Q: The residue that catches the eye on this target is a glutamate on a strand, an acid sitting among tryptophans and tyrosines. The protein is an AraC effector-binding domain-containing protein from bacteria, and the binder is a 67-residue miniprotein of three helices. What are the two sequences?
Target: MKPIQREEFTVRGLSVRTTNRAETQPETAIIPGLWQEFGRVCGNCAEPVRVYGVYSDYDSDIHGEFAVTAALPGDFPHPGAREVTIPAGTYLSFEGSGPCPATVIALWQKVWEYFARGNAPARTYRCDFEEYTGRESVAIFIGITNGKEENA
Starting binder: ETAFELMDKMETASPEEKEKLMKEIEKKAKEEMKEYKKKGGGPSLPATLGALILRYIYFFYYFWNRQ

Modelled complex:
């Protein structure tokens, strides 16, 4: 993993608001249903397909509410569709290839291990996202404060 | 079998078997989440393996593997 600059871009999809606390309990977790509905709506999308899982609109940090959006880079033909802007900025990228969902799960575990260390850059909590470029190709981008780039 | 081990069977399963496997994986993932909480695991990150499986299994089933 290494810092990378991303330019601003938009995606369109379905959103929910949740907390990490809610997502650790099967009775309150709603991200699974979000992805189920996303797949039901657009499982026959044209190839090649990029798909995004976007974590945005944080009220605070890891402990607060945030939005999760399951999205495509183009139109999303659903009356509830929301457009989400992924801001330009510095992200720490974690890339993986291999069978999913095992590969993306392993990437998240690497993310949490990395940020649990004492020397990781501070997270912005503005936007983090997953970018899927195929059924076995995924990257996770974590917004970091490398500070100077955000203000420049 | 763990929920993660059951996911390995999805790649070779028939459509009917995939439906059954999805329900078994869901059940096992929920059981793993309960066990993590029972051992004193908090509601914050990092999430348990079961929670991560539950989060993503429907995406891959309904979007990539629905044929």
């Amino acid at each position: 993993m290494k810092p990378i600059q991303r330019e601003e871009f938009t995606v369109r999809g379905l959103s929910v608001r949740t907390t990490n606390r809610a997502e650790t309990q099967p009775e309150t977790a709603i991200i699974p249903g979000l992805w189920q509905e996303f797949g039901r709506v657009c499982g026959n999308c044209a190839e090649p397909v990029r798909v995004y899982g976007v974590y945005s609109d944080y009220d605070s940090d890891i402990h607060g509410e945030f939005a999760v959006t399951a999205a495509l880079p183009g139109d999303f033909p659903h009356p509830g569709a929301r457009e989400v802007t992924i801001p330009a900025g510095t992200y720490l990228s974690f890339e993986g290839s291999g069978p999913c969902p095992a590969t993306v799960i392993a990437l998240w575990q690497k993310v949490w291990e990395y940020f649990a260390r004492g020397n990781a850059p501070a997270r912005t909590y503005r936007c983090d996202f997953e970018e899927y470029t195929g059924r076995e190709s995924v990257a996770i981008f974590i917004g970091i404060t490398n500070g100077k780039e955000e203000n420049a | 079998e763990t929920a993660f081990e059951l996911m390995d069977k999805m790649e070779t399963a028939s459509p009917e078997e995939k439906e059954k496997l999805m329900k078994e994986i869901e059940k096992k993932a929920k059981e793993e989440m309960k066990e993590y909480k029972k051992k004193g695991g908090g509601p914050s990150l990092p999430a348990t393996l079961g929670a991560l499986i539950l989060r993503y299994i429907y995406f891959f089933y309904y979007f990539w593997n629905r044929q």

A: Poses and outcomes alike are computed here, and nothing has been measured. The glutamate is the target's Glu130. In the starting model, the binder's Tyr56, on its third helix, hydrogen-bonds to Glu130, Tyr55 and Trp108 of the target. That helix makes most of the contacts, the second helix runs past target residues 24 to 26, and the loop between them lies near the target's Arg21, Ile62 and Trp112.

Q: The first step makes two substitutions on the third helix: phenylalanine in place of Arg55, which rests against the target's Ile31, and arginine in place of Tyr58, which lies on Pro32 and Gln36. How does the pair fare?

A: It is expected to hurt binding badly, so the starting design remains the incumbent. The model finds no placement it can trust, so new contacts can't be read. One likely factor is that arginine puts a charge where an aromatic ring had lain on a proline, but the two changes can't be separated.

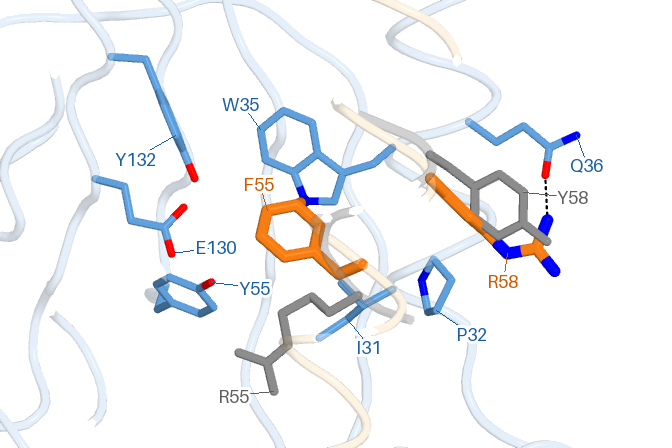
Phenylalanine in place of Arg55 and arginine in place of Tyr58, with old side chains in gray, new ones in orange and target residues such as Ile31, Pro32 and Gln36 in blue. In every panel, a dashed line is a polar contact in that particular model; a bond that most other predictions lack is treated as absent in the text.

Q: Next is histidine in place of Tyr56, the residue that bonds to Glu130 and also lies against Val104 and Trp108. Does another ring that can hydrogen-bond serve as well?

A: Predicted affinity decreases sharply, and the incumbent stands. This substitution is alone, so the loss belongs to it. No reliable pose emerges, but histidine is smaller than tyrosine and probably can't satisfy as many of these neighbors at once.

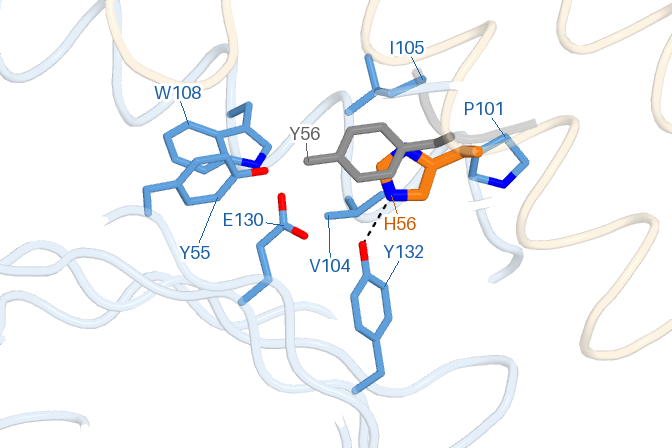
Histidine in place of Tyr56, shown with target residues including Tyr55, Trp108 and Glu130.

Q: Now two neighboring aromatics change. Glycine goes in place of Phe59, which touches the target's Trp35, Phe38, Val51 and Tyr132, and methionine in place of Phe60, which touches Cys100, Pro101, Val104 and Tyr132. What follows?

A: The pair is predicted to weaken binding by a wide margin, and the incumbent is kept. Again there is no dependable pose. Glycine has no side chain to offer those four residues, which probably matters, though the share owed to methionine is unknown.

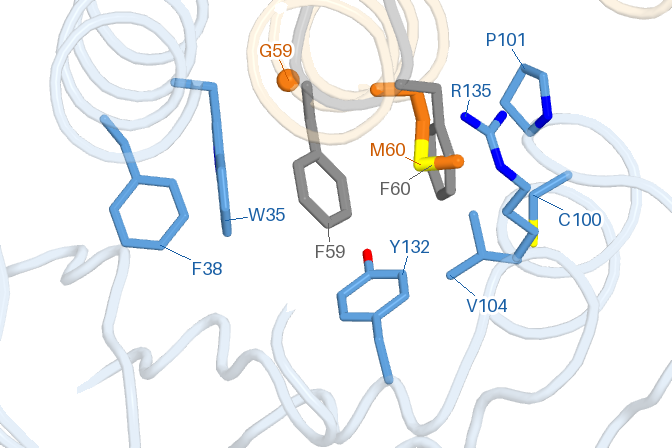
Glycine in place of Phe59 and methionine in place of Phe60, near the target's Trp35, Phe38, Val104 and Tyr132.

Q: The following step puts phenylalanine in place of Lys30, a second-helix residue lying on the target's Pro26, and asparagine in place of Phe63, which meets Phe38, Gly39, Cys42 and Val51. Is that pair any use?

A: It is expected to hurt, and severely, so nothing is carried forward. The interface can't be modelled with confidence. Asparagine is polar, and its target neighbors are mostly not, which may be part of the trouble; the phenylalanine could contribute too.

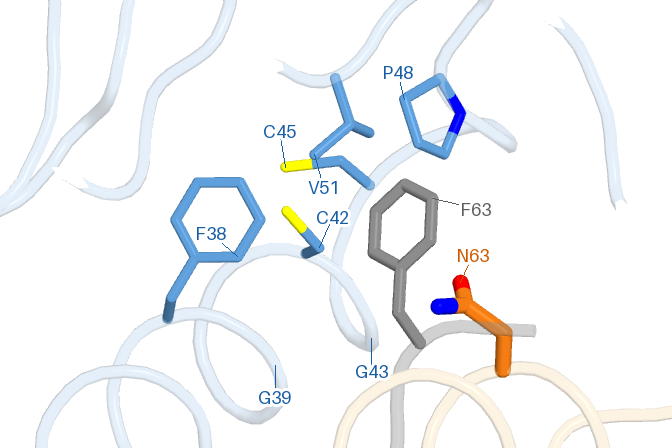
Asparagine in place of Phe63, shown beside the target's Phe38, Gly39, Cys42 and Val51.

Q: Arginine then replaces Lys37, which hydrogen-bonds to the target's Gln25 from the second helix, and glycine goes in place of Ala47, a loop residue that only grazes Trp112. What happens?

A: Together they are predicted to strengthen binding, and the design with Arg37 and Gly47 becomes the incumbent. Arg37 now forms a salt bridge with the target's Glu27, a plausible source of the gain, while Gly47 grazes Trp112 just as alanine did. Elsewhere, Leu52 reaches Trp108 and Arg55 reaches Pro32. The two substitutions are not tested apart.

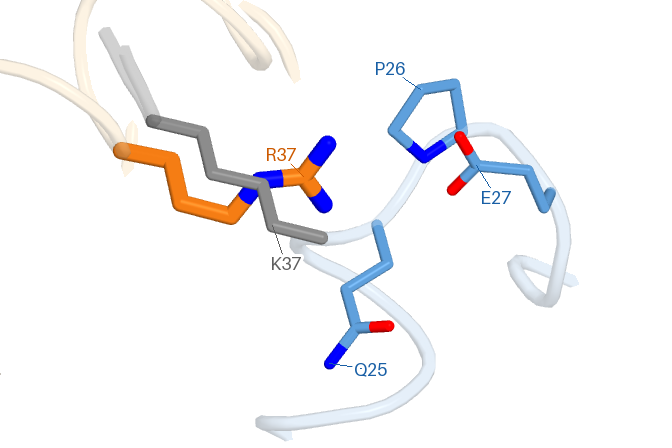
Arginine in place of Lys37, with the target's Gln25, Pro26 and Glu27.

Q: On that design, asparagine is tried in place of Ser44, a loop residue with no lasting contact to the target. Does a longer polar side chain find something there?

A: Predicted affinity stays about level, and the incumbent is unchanged. Asn44 makes only slight contact with the target's Ile62 and Trp112, which fits so small an effect.

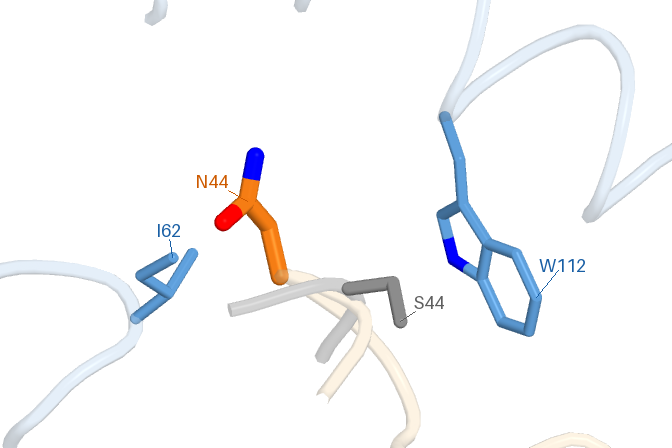
Asparagine in place of Ser44, near the target's Ile62 and Trp112.

Q: Another lone substitution follows: lysine in place of Ile57, which sits on the target's Pro101 from the third helix. Is a charge tolerated?

A: No. It is predicted to weaken binding greatly, and the incumbent holds. The pose is too uncertain to show where the lysine goes. The likely reason is simple: a charged side chain is a poor replacement for a nonpolar one against proline.

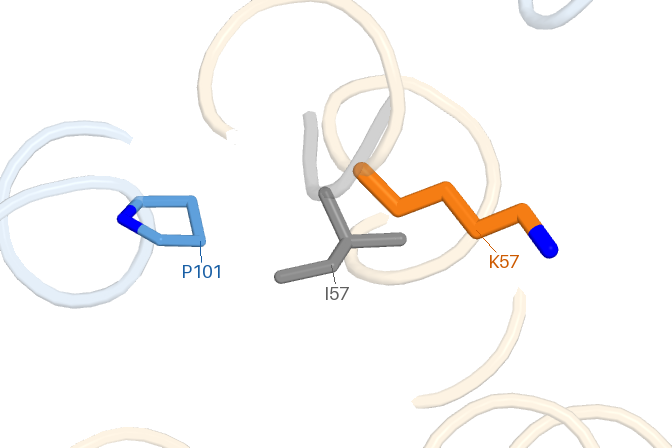
Lysine in place of Ile57, with the target's Pro101.

Q: Position 63 comes up again, this time with valine in place of Phe63. In the incumbent that phenylalanine touches the target's Phe38, Gly39, Cys42, Gly43, Val49 and Val51. What does the smaller side chain do?

A: It is expected to help, and Val63 joins the incumbent. Oddly, valine keeps only the contact with Phe38. Around it, Leu49 gains Trp112, Tyr56 gains Pro101 and Phe60 gains Arg135, while Tyr56 gives up its bond to Tyr55. Perhaps the smaller nonpolar side chain lets its neighbors settle better, but the contacts alone don't prove it.

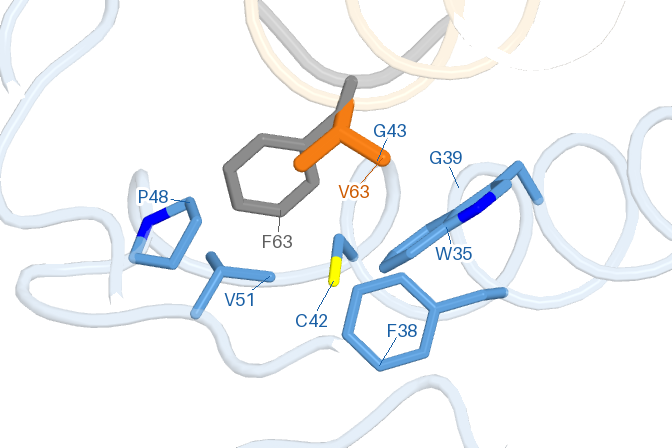
Valine in place of Phe63, with target residues including Phe38, Gly39, Cys42 and Val51.

Q: Three substitutions now come together: arginine in place of Lys34 and aspartate in place of Ser44, neither old residue having a steady contact, and phenylalanine in place of Trp64, which touches the target's Val51, Gly134 and Arg135. How do they do?

A: Predicted affinity increases, and all three enter the incumbent. Arg34 lies on Pro26 and pairs with the target's Glu27, Asp44 rests on Ile62, and Phe64 keeps Gly134 and Arg135 but not Val51. Arg37 now hydrogen-bonds to Thr24, though it also comes near the like charge of the target's Arg21. The new salt bridge is a reasonable candidate for the benefit, but no single change can claim it.

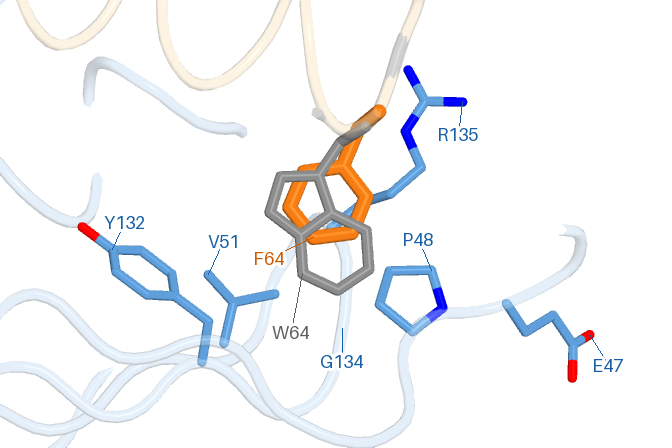
Phenylalanine in place of Trp64, near the target's Val51, Gly134 and Arg135.

Q: At the end of the same helix, methionine goes in place of Tyr62, which packs against the target's Gln36 and hydrogen-bonds to it, and lysine in place of Phe64, which lies on Gly134 and Arg135. What is the verdict?

A: The pair is predicted to weaken binding severely, so both are dropped. Met62 touches Gln36 and Gly39 without the hydrogen bond, and Lys64 just brushes Glu47, Pro48 and Gly134. The binder's Glu11 also loses its salt bridge with Arg135. Lysine brings positive charge to the neighborhood of that arginine, which may be one cause.

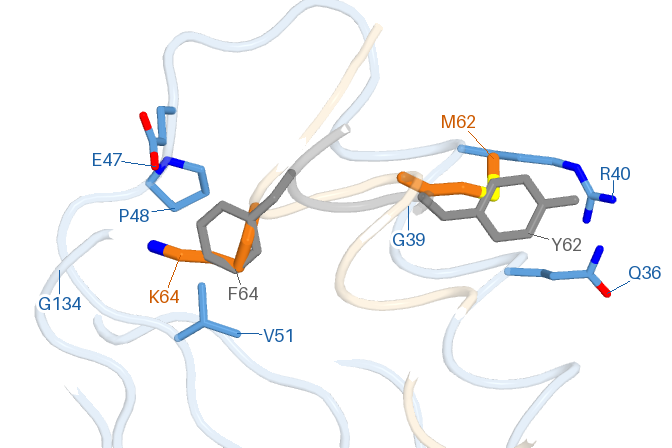
Methionine in place of Tyr62 and lysine in place of Phe64, with target residues including Gln36, Gly39, Glu47 and Gly134.

Q: Two small-looking changes follow: glycine in place of Ala51, which touches the target's Glu23 and Thr24, and methionine in place of Leu54, which lies on Pro32. Are they as mild as they look?

A: They are not; the step is expected to hurt a great deal, and the incumbent stays. Gly51 has no steady contact, whereas Met54 still lies on Pro32. Arg37 trades Thr24 for Gln25, and Phe4 leaves Pro101. Glycine also tends to loosen a helix, which may matter here, but the contacts don't fully explain so large a drop.

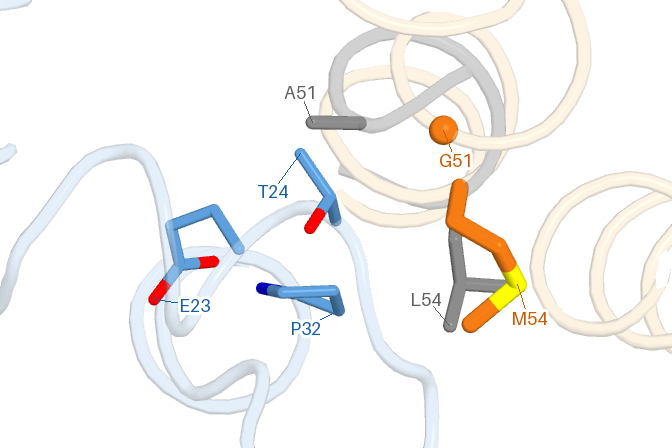
Glycine in place of Ala51 and methionine in place of Leu54, with the target's Glu23, Thr24 and Pro32.

Q: Histidine returns in place of Tyr56, which in the incumbent hydrogen-bonds to Trp108 and Glu130 and packs against Pro101, Val104 and Ile105. With it comes phenylalanine in place of Tyr62, the partner of Gln36. Does the improved background change the answer?

A: Predicted affinity falls steeply once more, and neither is kept. This time the contacts are visible: His56 touches Val104 and bonds to Tyr132, but it has lost Trp108 and Glu130. Phe62 packs on Gln36 and Gly39, and without a hydroxyl it can't keep the hydrogen bond. Histidine's poor showing alone makes it a likely contributor.

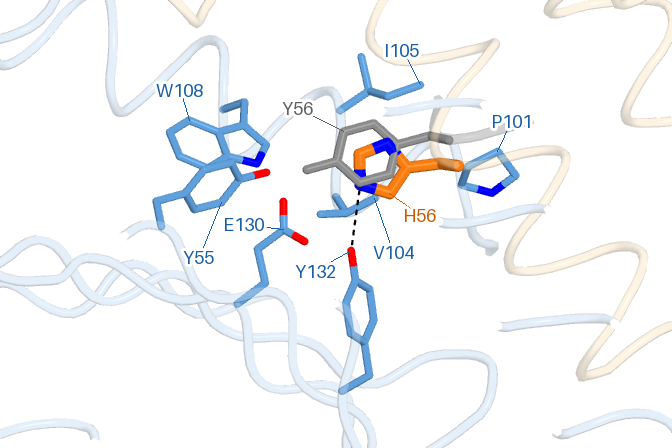
Histidine in place of Tyr56, with the target's Val104, Trp108, Glu130 and Tyr132.

Q: The next step keeps those same two substitutions, histidine in place of Tyr56 and phenylalanine in place of Tyr62, and adds leucine in place of Ile57, which now just grazes Pro101. Can leucine make up the difference?

A: Binding is again predicted to be far weaker than the incumbent's, which remains in place. No pose is firm enough to read. Leucine is nonpolar like isoleucine, so the step says little about position 57; the loss of Tyr56 is the likelier problem.

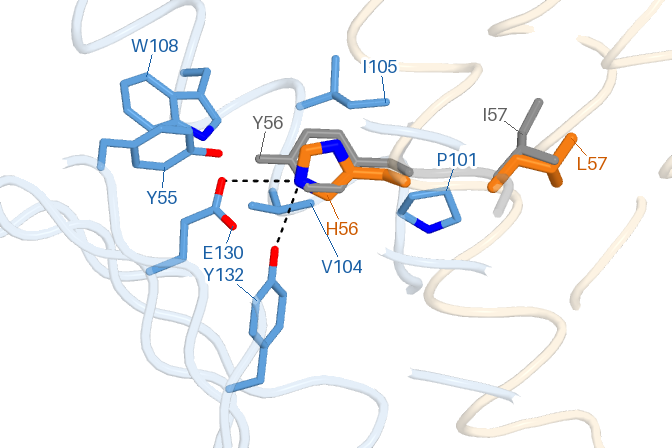
Histidine in place of Tyr56 and leucine in place of Ile57, with target residues including Pro101, Trp108 and Glu130.

Q: Now aromatics go in side by side: phenylalanine in place of Leu54, which touches the target's Pro32, and tyrosine in place of Arg55, which touches Ile31 and Pro32. Do larger rings gain ground?

A: They are expected to hurt badly, and the incumbent is untouched. Phe54 keeps Pro32, and Tyr55 even adds Trp35 to its old contacts. Farther off, Arg37 loses its bond to Thr24 and Leu52 loses Ile105. The local contacts don't explain the result; the added bulk may disturb the fit.

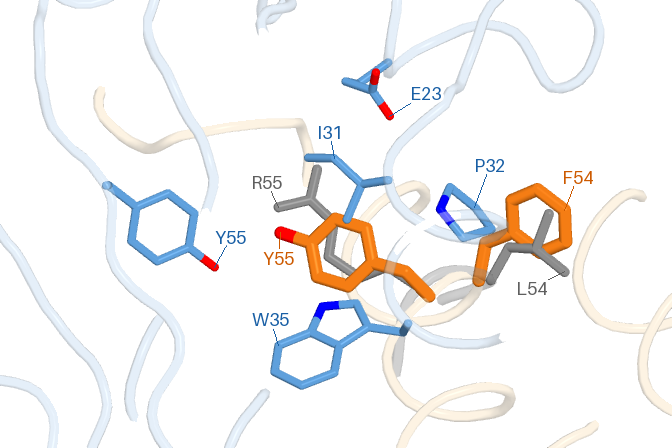
Phenylalanine in place of Leu54 and tyrosine in place of Arg55, with the target's Ile31, Pro32 and Trp35.

Q: Valine is tried in place of Pro46, a loop residue grazing the target's Asn20 and Trp112, along with isoleucine in place of Arg55. What comes of a nonpolar side chain at 55?

A: The pair is predicted to weaken binding heavily, and it is set aside. Val46 lies on Trp112 and Ile55 still meets Ile31 and Pro32, yet the whole binder shifts. Glu11 loses Arg135, Arg37 loses Thr24 and Ala51 loses Glu23. Those lost polar contacts may account for some of the drop, though which substitution causes the shift is unclear.

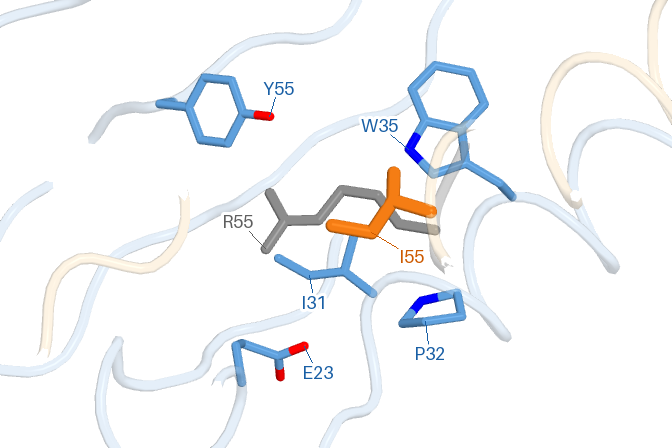
Isoleucine in place of Arg55, with the target's Ile31, Pro32 and Trp35.

Q: Alanine then goes in place of Pro43, which grazes the target's Trp112 from the loop, and leucine in place of Asn65, which hydrogen-bonds to Arg135. Is giving up that bond costly?

A: Apparently not in this pairing: it is predicted to strengthen binding, and Ala43 and Leu65 enter the incumbent. Ala43 rests on Arg21, Leu65 packs on Arg135, and Met7 picks up Pro101. Leucine may pack along the nonpolar part of the arginine side chain, but the credit can't be divided.

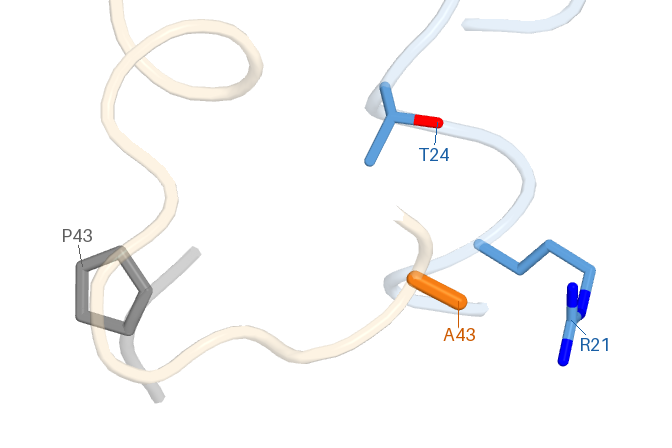
Alanine in place of Pro43, the old binder laid onto the new pose, with the target's Arg21 and Thr24.

Q: Arginine goes in place of Glu11, the first-helix residue that forms a salt bridge with the target's Arg135, and asparagine in place of Leu54, which rests on Pro32. What does reversing that charge do?

A: Together they are expected to hurt severely, so the incumbent survives. Arg11 moves onto Pro99, and Asn54 makes only faint contact with Ala29 and Pro32. Arg37 does gain a salt bridge with Glu27, but that evidently doesn't compensate. Exchanging an attractive charge pair for two like charges is a probable factor.

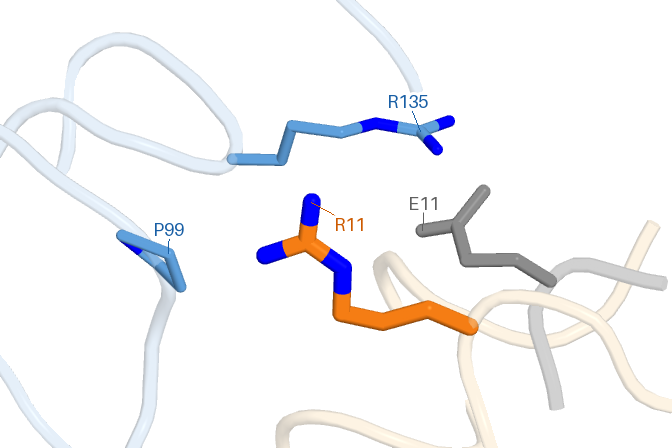
Arginine in place of Glu11, with the target's Pro99 and Arg135.

Q: That is the final step. Which design is the overall best?

A: It is the incumbent from the alanine-43 and leucine-65 step, predicted to bind far more strongly than the start. It carries Arg34, Arg37, Ala43, Asp44, Gly47, Val63, Phe64 and Leu65.
Final binder: ETAFELMDKMETASPEEKEKLMKEIEKKAKEEMREYRKKGGGADLPGTLGALILRYIYFFYYVFLRQ

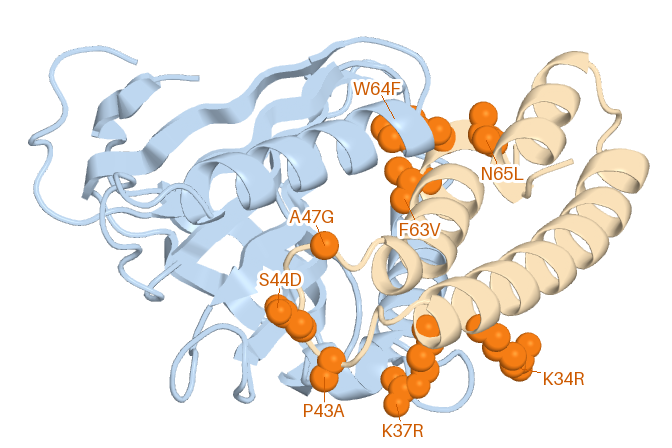
The whole final complex, with the target in pale blue, the binder in pale orange and the side chains that differ from the start as orange spheres.

Q: What, then, does this target want from a binder?

A: The predictions favor a third helix rich in aromatic and nonpolar side chains. Tyr56 is the clearest requirement: it meets Trp108 and Glu130, and histidine fails there even alone. Position 57 should not carry a lysine beside Pro101. Phe59 and Phe60 cover Trp35, Val51, Val104 and Tyr132 and are best left aromatic, though they were only changed together. Position 63 favors a compact nonpolar side chain, with valine preferred to phenylalanine.

Q: And where the evidence is mixed?

A: Keeping Tyr58 and Tyr62 by Gln36, Leu54 on Pro32, and Arg55 by Ile31 and Pro32 is the safer course, since every step altering them is predicted to do much worse, but always with a partner change. The same caution covers Ala51. Around the rim, charge should complement the target: arginines at 34 and 37 near Glu27, and an acid at 11 facing Arg135. At 64 and 65, phenylalanine and leucine suit the surface around Arg135, while lysine at 64 appears in a failing pair. What to avoid is charge against the nonpolar patches, side chains trimmed to glycine within the third helix, and positive charge brought up to Arg135.